# Fitting a nanobody to an acidic helix and loop on a deaminase

This site on a deaminase from Actinomycetota poses a mixed chemical problem. An alanine-rich stretch of helix offers little to grip, and around it lie carboxylates and the occasional arginine. A binder has to cover the nonpolar surface while accommodating charges that are costly to remove from water.

The target sequence: MTDTPKPVGPYTPIMRVGDFLLTSGQVGIAEGALVEGGLEGQLTQALANLRSVLGSEGASLDDVVKTTVFLVDMDDYAAMNAIYCEAFGDHRPARSAVAVAALPLGARVEIEAIAHTG

The starting nanobody: EVQLVESGGGLVKPGGSLRLSCAASGFTVSDNEMAWFRQAPGKEREFVSAILPNGSTGYVDSVKGRFTISRDNAKNSLYLQMNSLRAEDTAVYYCAADVWDPEEGGSKMYWGQGTLVTVSS

Predicted complex (target, then binder):
């Protein structure tokens, strides 16, 4: 029997509070590394990761009511919008999109979400 | 009724050029975000380029410097100039629009039928 130490990281990928789900920020990481393909590749993967963490609680992007998108460079805003809109289809959560000085692992984009399951 | 109709696809040799067009009706191109996506055989659809109402543009990194998105407000049309084409650019290219609908309380994404671009010797 192994005694697995608690994770060093200070966050949970998704928290349920009543009918709400709150996700941590998702970056375009697969298999422990930032994916190739720049903004498009990273956001596509970050959205896949978001779908996965929501799915762990039985939810989907259709349940999302708020998103926050973090960009390192607002020159990526048009590409982010198009990829985001394709992923959310006809669904339009409330959204903030902001530029930040840096993101983990040198990511170009990060997205977090609040969903409502009711 | 919102409609998007692509044209200009075809067969082209590597290093060649094509200009795709998308005629829009039912909304004003310059008032809405417009985009090009593409889907290669056996792959998921991917972002190519977008243009915002304010004229700001974005491109997937693999096409930067080779493709140019533009619009002609008088013709209510969107374009994609594709230069220095490569085999990996082979795909069905889709015009897309995110169109605000105040009666629906939000925007809706509309898609054209697609136009095939084949880059082959």
């Amino acid at each position: 029997m192994t005694d697995t130490p608690k994770p060093v990281g200070p966050y949970t990928p998704i928290m349920r509070v009543g009918d709400f789900l709150l996700t941590s920020g998702q970056v375009g990481i697969a298999e422990g590394a930032l994916v190739e393909g720049g903004l498009e590749g990273q956001l596509t993967q970050a959205l896949a990761n978001l779908r996965s963490v929501l799915g762990s609680e039985g939810a989907s992007l259709d349940d999302v009511v708020k998103t926050t998108v973090f960009l390192v460079d607002m020159d990526d805003y048009a590409a982010m919008n198009a990829i985001y809109c394709e992923a959310f289809g006809d669904h339009r959560p409330a959204r903030s999109a902001v530029a930040v000085a840096a993101l983990p692992l040198g990511a170009r984009v990060e997205i977090e979400a609040i969903a409502h399951t009711g | 009724e919102v409609q998007l109709v692509e044209s200009g696809g075809g067969l082209v040799k590597p290093g060649g050029s094509l200009r795709l067009s998308c005629a829009a009706s039912g909304f004003t191109v310059s008032d809405n975000e417009m985009a090009w996506f593409r889907q290669a055989p056996g792959k998921e659809r991917e972002f190519v380029s977008a243009i915002l109402p304010n004229g700001s543009t974005g491109y997937v990194d693999s096409v930067k410097g080779r493709f140019t998105i533009s619009r002609d407000n008088a013709k209510n049309s969107l374009y994609l100039q594709m230069n220095s084409l490569r085999a990996e650019d082979t795909a069905v290219y889709y015009c897309a629009a995110d169109v605000w609908d105040p009666e629906e309380g939000g925007s809706k994404m509309y898609w054209g039928q697609g136009t095939l671009v084949t880059v082959s010797s």

None of these binders has been made or assayed, so structures and outcomes alike are computed. Residues are numbered sequentially along each chain, not by an antibody scheme. Each round mutates the template, meaning the best binder so far.

## Round 1: Gly58→Ala/Ser107→Gly

In predicted binding, the Gly58→Ala/Ser107→Gly variant is essentially unchanged. In CDR2, Gly58 only grazes target Ala78 and Ala79, and the added methyl settles against Ala79. In CDR3, Gly107 uses its backbone to keep the hydrogen bond that serine makes to target Arg92.

Elsewhere, binder Glu33 trades a hydrogen bond to the target's Ala82 backbone for contact with Ala78, and binder Met109 leaves target Glu86. These small shifts may cancel, and the starting design remains the template.

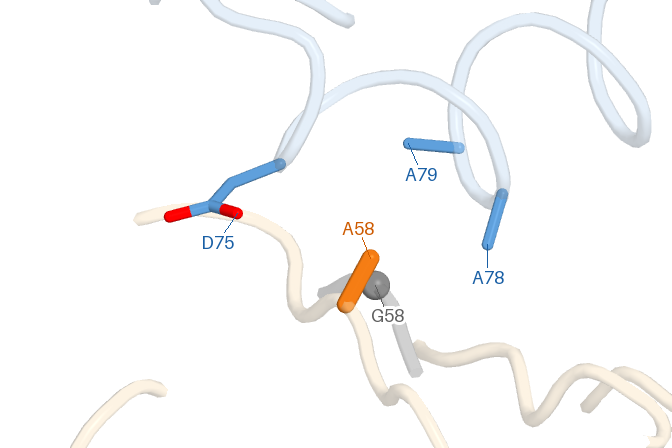
Gly58→Ala beside target Asp75, Ala78 and Ala79, with the old residue in gray, the new one in orange and the target's residues in blue. Each close-up shows one of several predicted models, with close polar atoms joined by dashes; the text follows the consensus of the predictions, so the two can differ.

## Round 2: Ser56→Ile/Asp98→Glu/Ser107→Glu/Met109→Lys

Introducing Ser56→Ile/Asp98→Glu/Ser107→Glu/Met109→Lys sharply lowers predicted affinity. In the template, Ser56 of CDR2 brushes target Ala78, while in CDR3 Asp98 and Ser107 hold target Arg92 and Met109 lies against target Cys85 and Glu86. The variant cannot be placed reliably. Disruption of the CDR3 contacts is plausible, but no single mutation can be blamed.

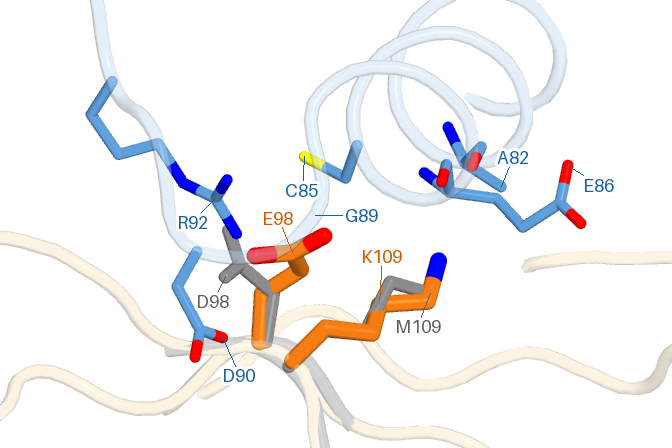
Met109→Lys and Asp98→Glu, overlaid on the template's pose, near target Cys85, Glu86 and Arg92.

## Round 3: Ala35→Ile/Thr57→Asp/Gly58→Asp/Asp98→Thr

As for Ala35→Ile/Thr57→Asp/Gly58→Asp/Asp98→Thr, the combination weakens computed affinity. The first three positions originally just skim the target helix, and Asp98 forms a salt bridge with target Arg92. There is no dependable model of this complex, though threonine cannot supply that bridge and the new carboxylates may be repelled by target Asp75 and Asp76.

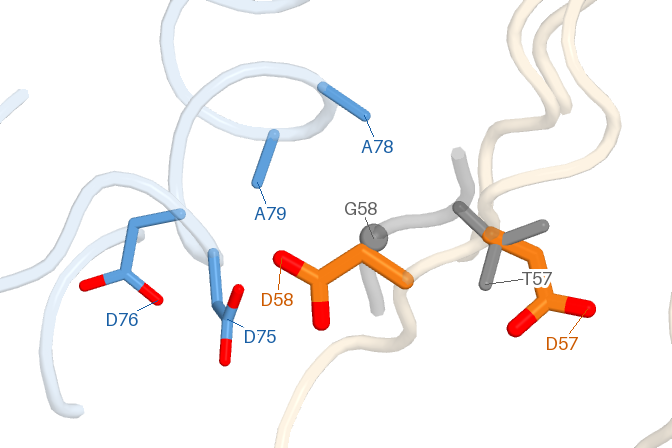
Gly58→Asp and Thr57→Asp with target Asp75, Asp76, Ala78 and Ala79.

## Round 4: Glu33→His/Gly58→Leu

With Glu33→His/Gly58→Leu in place, modelled binding is far weaker than the template's. Glu33, in CDR1, hydrogen-bonds to target Asn81 and the Ala82 backbone. Histidine may fail to replace those bonds, or leucine may crowd the helix. Without a trustworthy pose, we cannot tell.

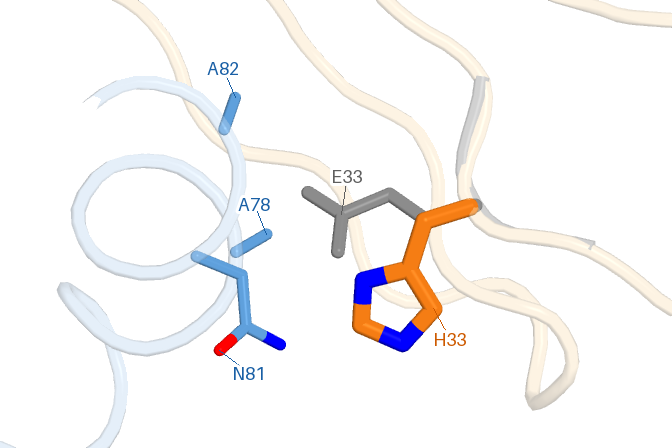
Glu33→His, overlaid on the template's pose, near target Ala78, Asn81 and Ala82.

## Round 5: Leu52→Ile/Gly58→Tyr

Next is Leu52→Ile/Gly58→Tyr, which is predicted to bind far more loosely. Leu52 of CDR2 rests on target Tyr77 and Ala78. Isoleucine moves the branch point toward the backbone, while tyrosine adds a ring where there was no side chain. Either could spoil the fit, but the variant's placement is uncertain.

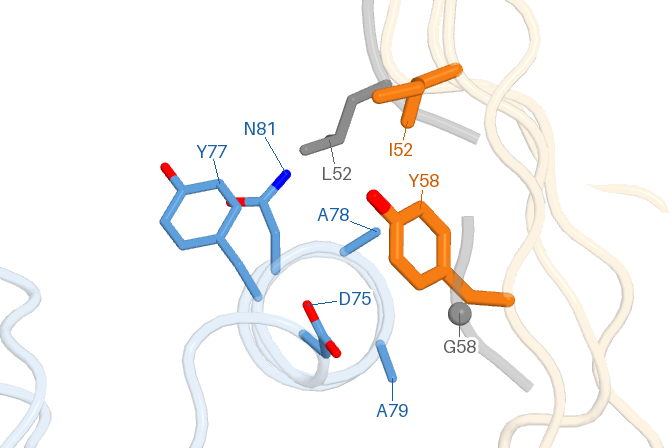
Gly58→Tyr and Leu52→Ile with target Tyr77, Ala78 and Ala79.

## Round 6: Glu33→Asp

In computed binding, the Glu33→Asp variant is greatly improved. Aspartate keeps the hydrogen bond to target Asn81 but gives up glutamate's packing against that residue and its bond to the Ala82 backbone. The contacts alone do not explain the gain; perhaps the shorter side chain reaches Asn81 with less strain. This variant becomes the template.

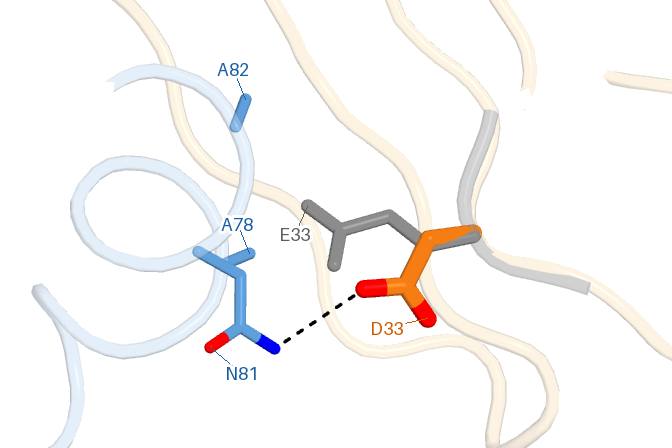
Glu33→Asp with target Ala78, Asn81 and Ala82.

## Round 7: Asp98→Gly

Introducing Asp98→Gly lowers expected affinity steeply. Glycine removes the carboxylate that pairs with target Arg92, and no convincing bound arrangement emerges. The lost salt bridge is a likely cause, possibly along with a more flexible CDR3.

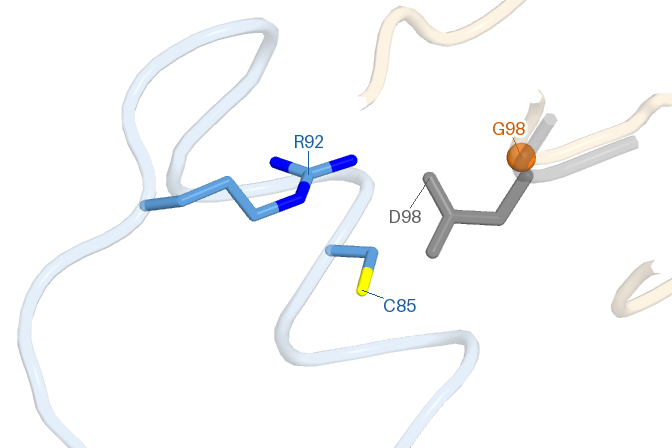
Asp98→Gly with target Cys85 and Arg92.

## Round 8: Ser107→His/Met109→Tyr

Turning to Ser107→His/Met109→Tyr, the pair improves predicted affinity. His107 leans against target Arg92 in place of serine's hydrogen bond. Tyr109 covers target Cys85 and Glu86, as methionine does, and adds a hydrogen bond from its backbone to target Asp90. The ring may seat CDR3 more firmly, although this round cannot separate the mutations. Both join Asp33 in the template.

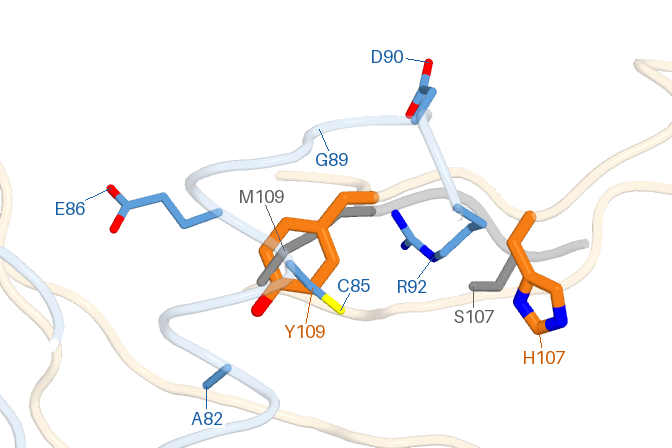
Met109→Tyr and Ser107→His with target Cys85, Glu86, Asp90 and Arg92.

## Round 9: Lys108→Arg

With Lys108→Arg in place, modelled binding is about the same as the template's. This CDR3 residue still lies against target Asp90 and now forms a salt bridge with it. The cost of shedding water may offset the ion pair's attraction. The template keeps lysine.

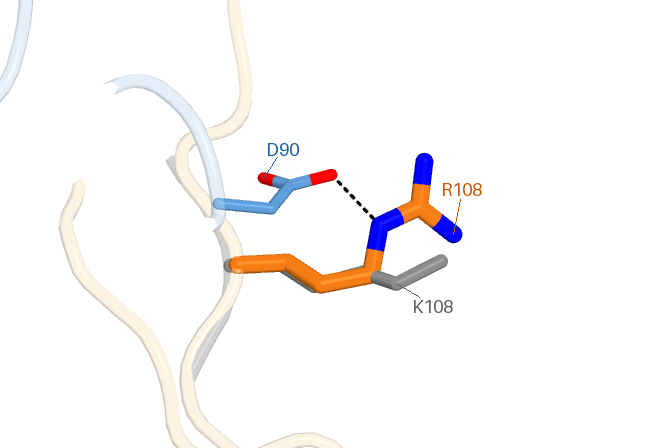
Lys108→Arg beside target Asp90.

## Round 10: Asn54→Asp/His107→Ser

Here the variant is Asn54→Asp/His107→Ser, and it is predicted to bind about as tightly as the template. Position 54 in CDR2 makes no persistent target contact either way, and Ser107 swaps packing against target Arg92 for a hydrogen bond. Histidine thus looks dispensable, suggesting that Tyr109 supplies the gain in round 8. The template stays as it is.

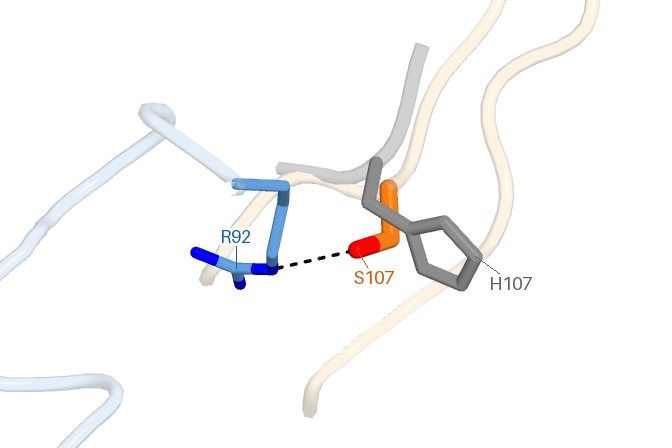
His107→Ser beside target Arg92.

## Round 11: Asp98→Arg

In predicted binding, the Asp98→Arg variant is severely impaired. A positive side chain replaces the salt-bridge partner of target Arg92, and the binder has no well-defined pose. Charge repulsion and extra bulk probably both contribute.

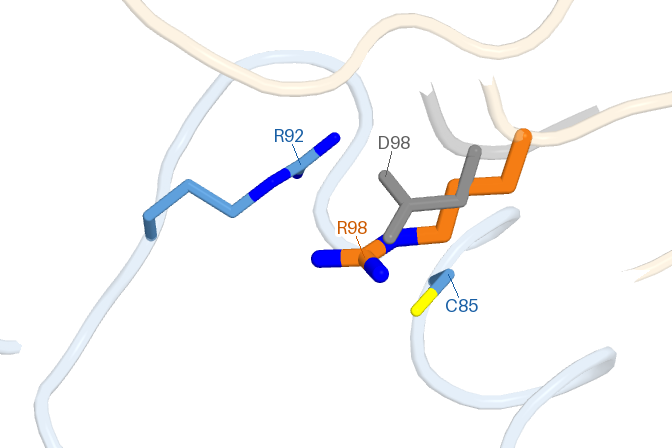
Asp98→Arg with target Cys85 and Arg92.

## Round 12: Asp98→Glu

Introducing Asp98→Glu greatly lowers computed affinity. The salt bridge to target Arg92 survives, but binder His107 loses its contact with that arginine. Charge alone is apparently not enough: the extra methylene may hold Arg92 in a position that suits the rest of CDR3 poorly.

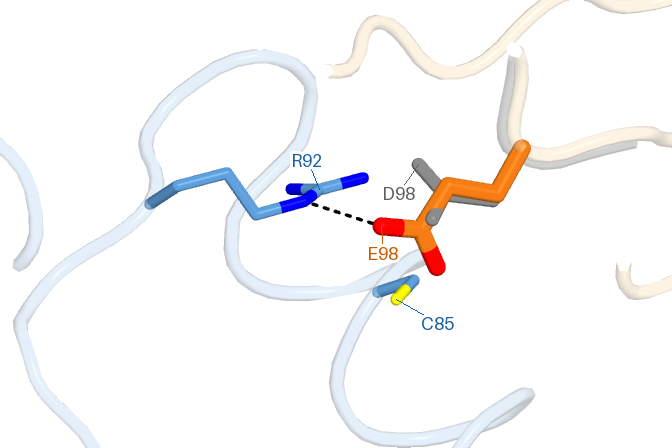
Asp98→Glu with target Cys85 and Arg92.

## Round 13: Ser56→Arg/Tyr109→Asn

As for Ser56→Arg/Tyr109→Asn, it weakens predicted affinity by a wide margin. Arg56 gains a salt bridge to target Asp75. Asn109 keeps the backbone bond to target Asp90 and adds hydrogen bonds to Arg92 and the backbones of Cys85 and Gly89, but tyrosine's packing over Cys85 and Glu86 is gone. The polar contacts may not repay that loss, though Arg56 could carry its own penalty.

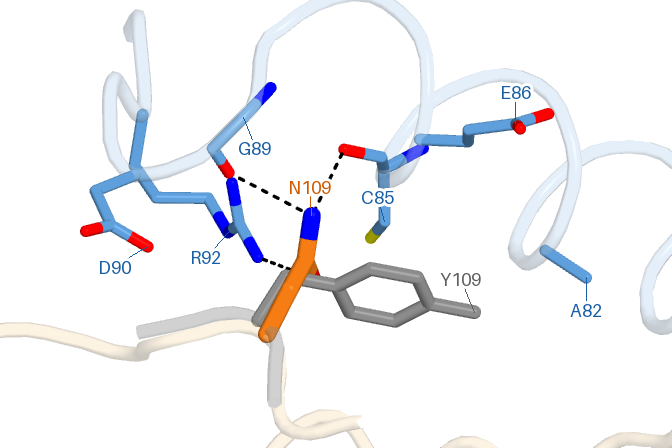
Tyr109→Asn with target Cys85, Glu86, Gly89, Asp90 and Arg92.

## Round 14: Gly58→Asp

With Gly58→Asp in place, binding is expected to be far weaker. Where glycine hardly meets target Ala78, aspartate presses on Ala78 and Ala79 and hydrogen-bonds to their backbone. It also approaches target Asp76, and partly burying one carboxylate beside another probably outweighs those contacts. Binder Lys64 moves clear of the like-charged target Arg108, without rescuing the variant.

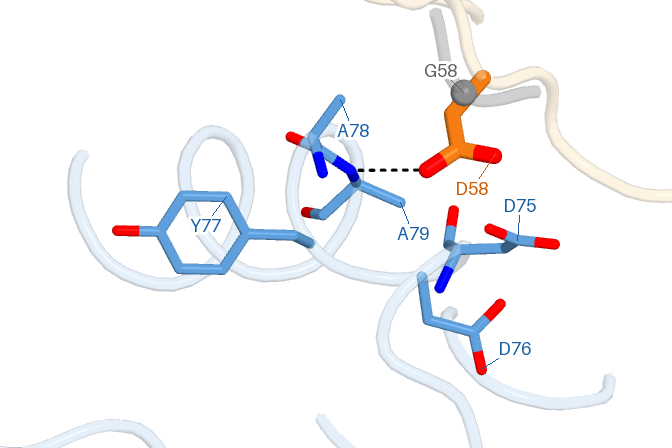
Gly58→Asp with target Asp76, Ala78 and Ala79.

## Round 15: Leu52→Phe

The mutation here is Leu52→Phe, and it gives a far looser predicted binder. Leucine fits against target Tyr77 and Ala78, whereas the phenylalanine variant cannot be positioned with any certainty. The rigid ring is presumably too large or the wrong shape for this spot.

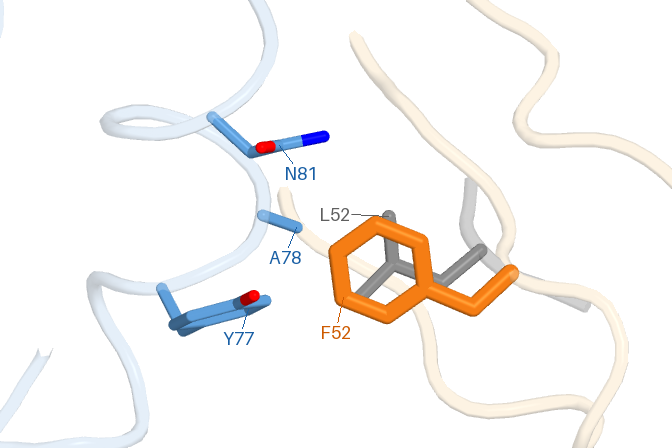
Leu52→Phe with target Tyr77, Ala78 and Asn81.

## Round 16: Ala50→Val

In modelled binding, the Ala50→Val variant is badly impaired. Ala50 of CDR2 sits on target Ala78, and valine touches Ala82 as well. Nothing in those contacts explains the loss directly, but the added methyl groups may prop the binder away from the helix.

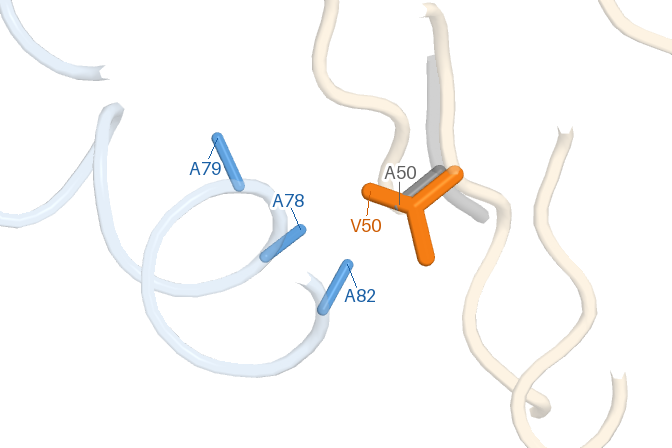
Ala50→Val with target Ala78, Ala79 and Ala82.

## Round 17: Asn54→Asp/Gly106→Arg/His107→Ser/Lys108→Arg

Introducing Asn54→Asp/Gly106→Arg/His107→Ser/Lys108→Arg raises predicted affinity. Gly106 of CDR3 has no lasting target contact, whereas Arg106 hydrogen-bonds to the backbone of target Asp90. Binder Arg108 forms a salt bridge with the same aspartate, Ser107 hydrogen-bonds to target Arg92, and Asp54 still has no steady partner.

The other mutations are neutral in rounds 9 and 10, which points to Arg106, but it is never tried alone and may depend on them. All four are carried forward.

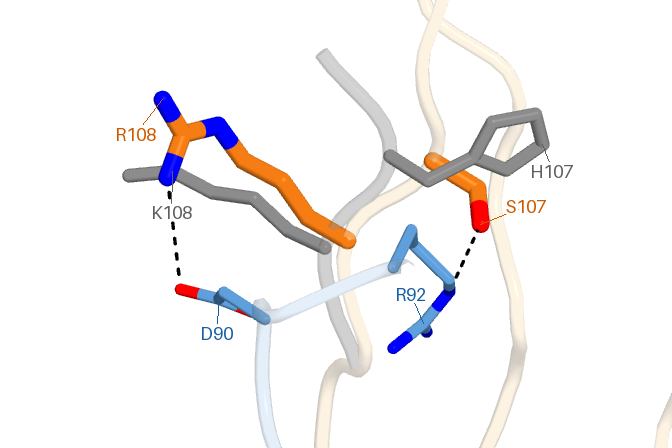
Lys108→Arg and His107→Ser with target Asp90 and Arg92.

## What the predictions favor

The best design overall is Glu33→Asp/Asn54→Asp/Gly106→Arg/Lys108→Arg/Met109→Tyr. It has a confidently modelled interface and is predicted to bind far better than the starting nanobody.

Its sequence: EVQLVESGGGLVKPGGSLRLSCAASGFTVSDNDMAWFRQAPGKEREFVSAILPDGSTGYVDSVKGRFTISRDNAKNSLYLQMNSLRAEDTAVYYCAADVWDPEEGRSRYYWGQGTLVTVSS

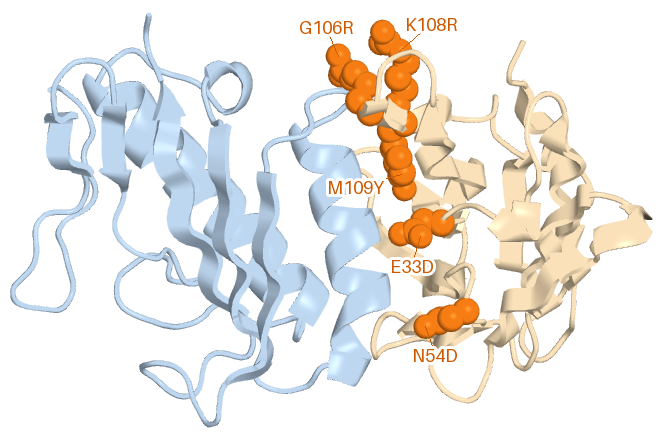
The final complex, with the target in pale blue, the binder in pale orange and the side chains that differ from the start as orange spheres.

The binder's framework provides much of the modelled interface. Phe37 and Phe47 cover the target helix around Ala82, Arg45 and Trp111 meet target Glu86, and Asp61 pairs with target Arg108. These positions are never varied, so their preferences are unknown.

Along the helix, the predictions favor a close fit from compact binder residues: aspartate at 33 for target Asn81, alanine at 50, leucine at 52, and glycine or alanine at 58. In CDR3 they favor aspartate specifically at 98, facing target Arg92, and a large packing residue such as tyrosine at 109, over target Cys85 and Glu86. Serine or histidine serves at 107, and arginines at 106 and 108 appear useful in combination around target Asp90.

The predictions argue against extra bulk at binder positions 50 and 52, a carboxylate at 58, any change of length or charge at 98, and probably a small polar residue at 109. On this surface, an added contact is expected to help only if the side chain making it also fits.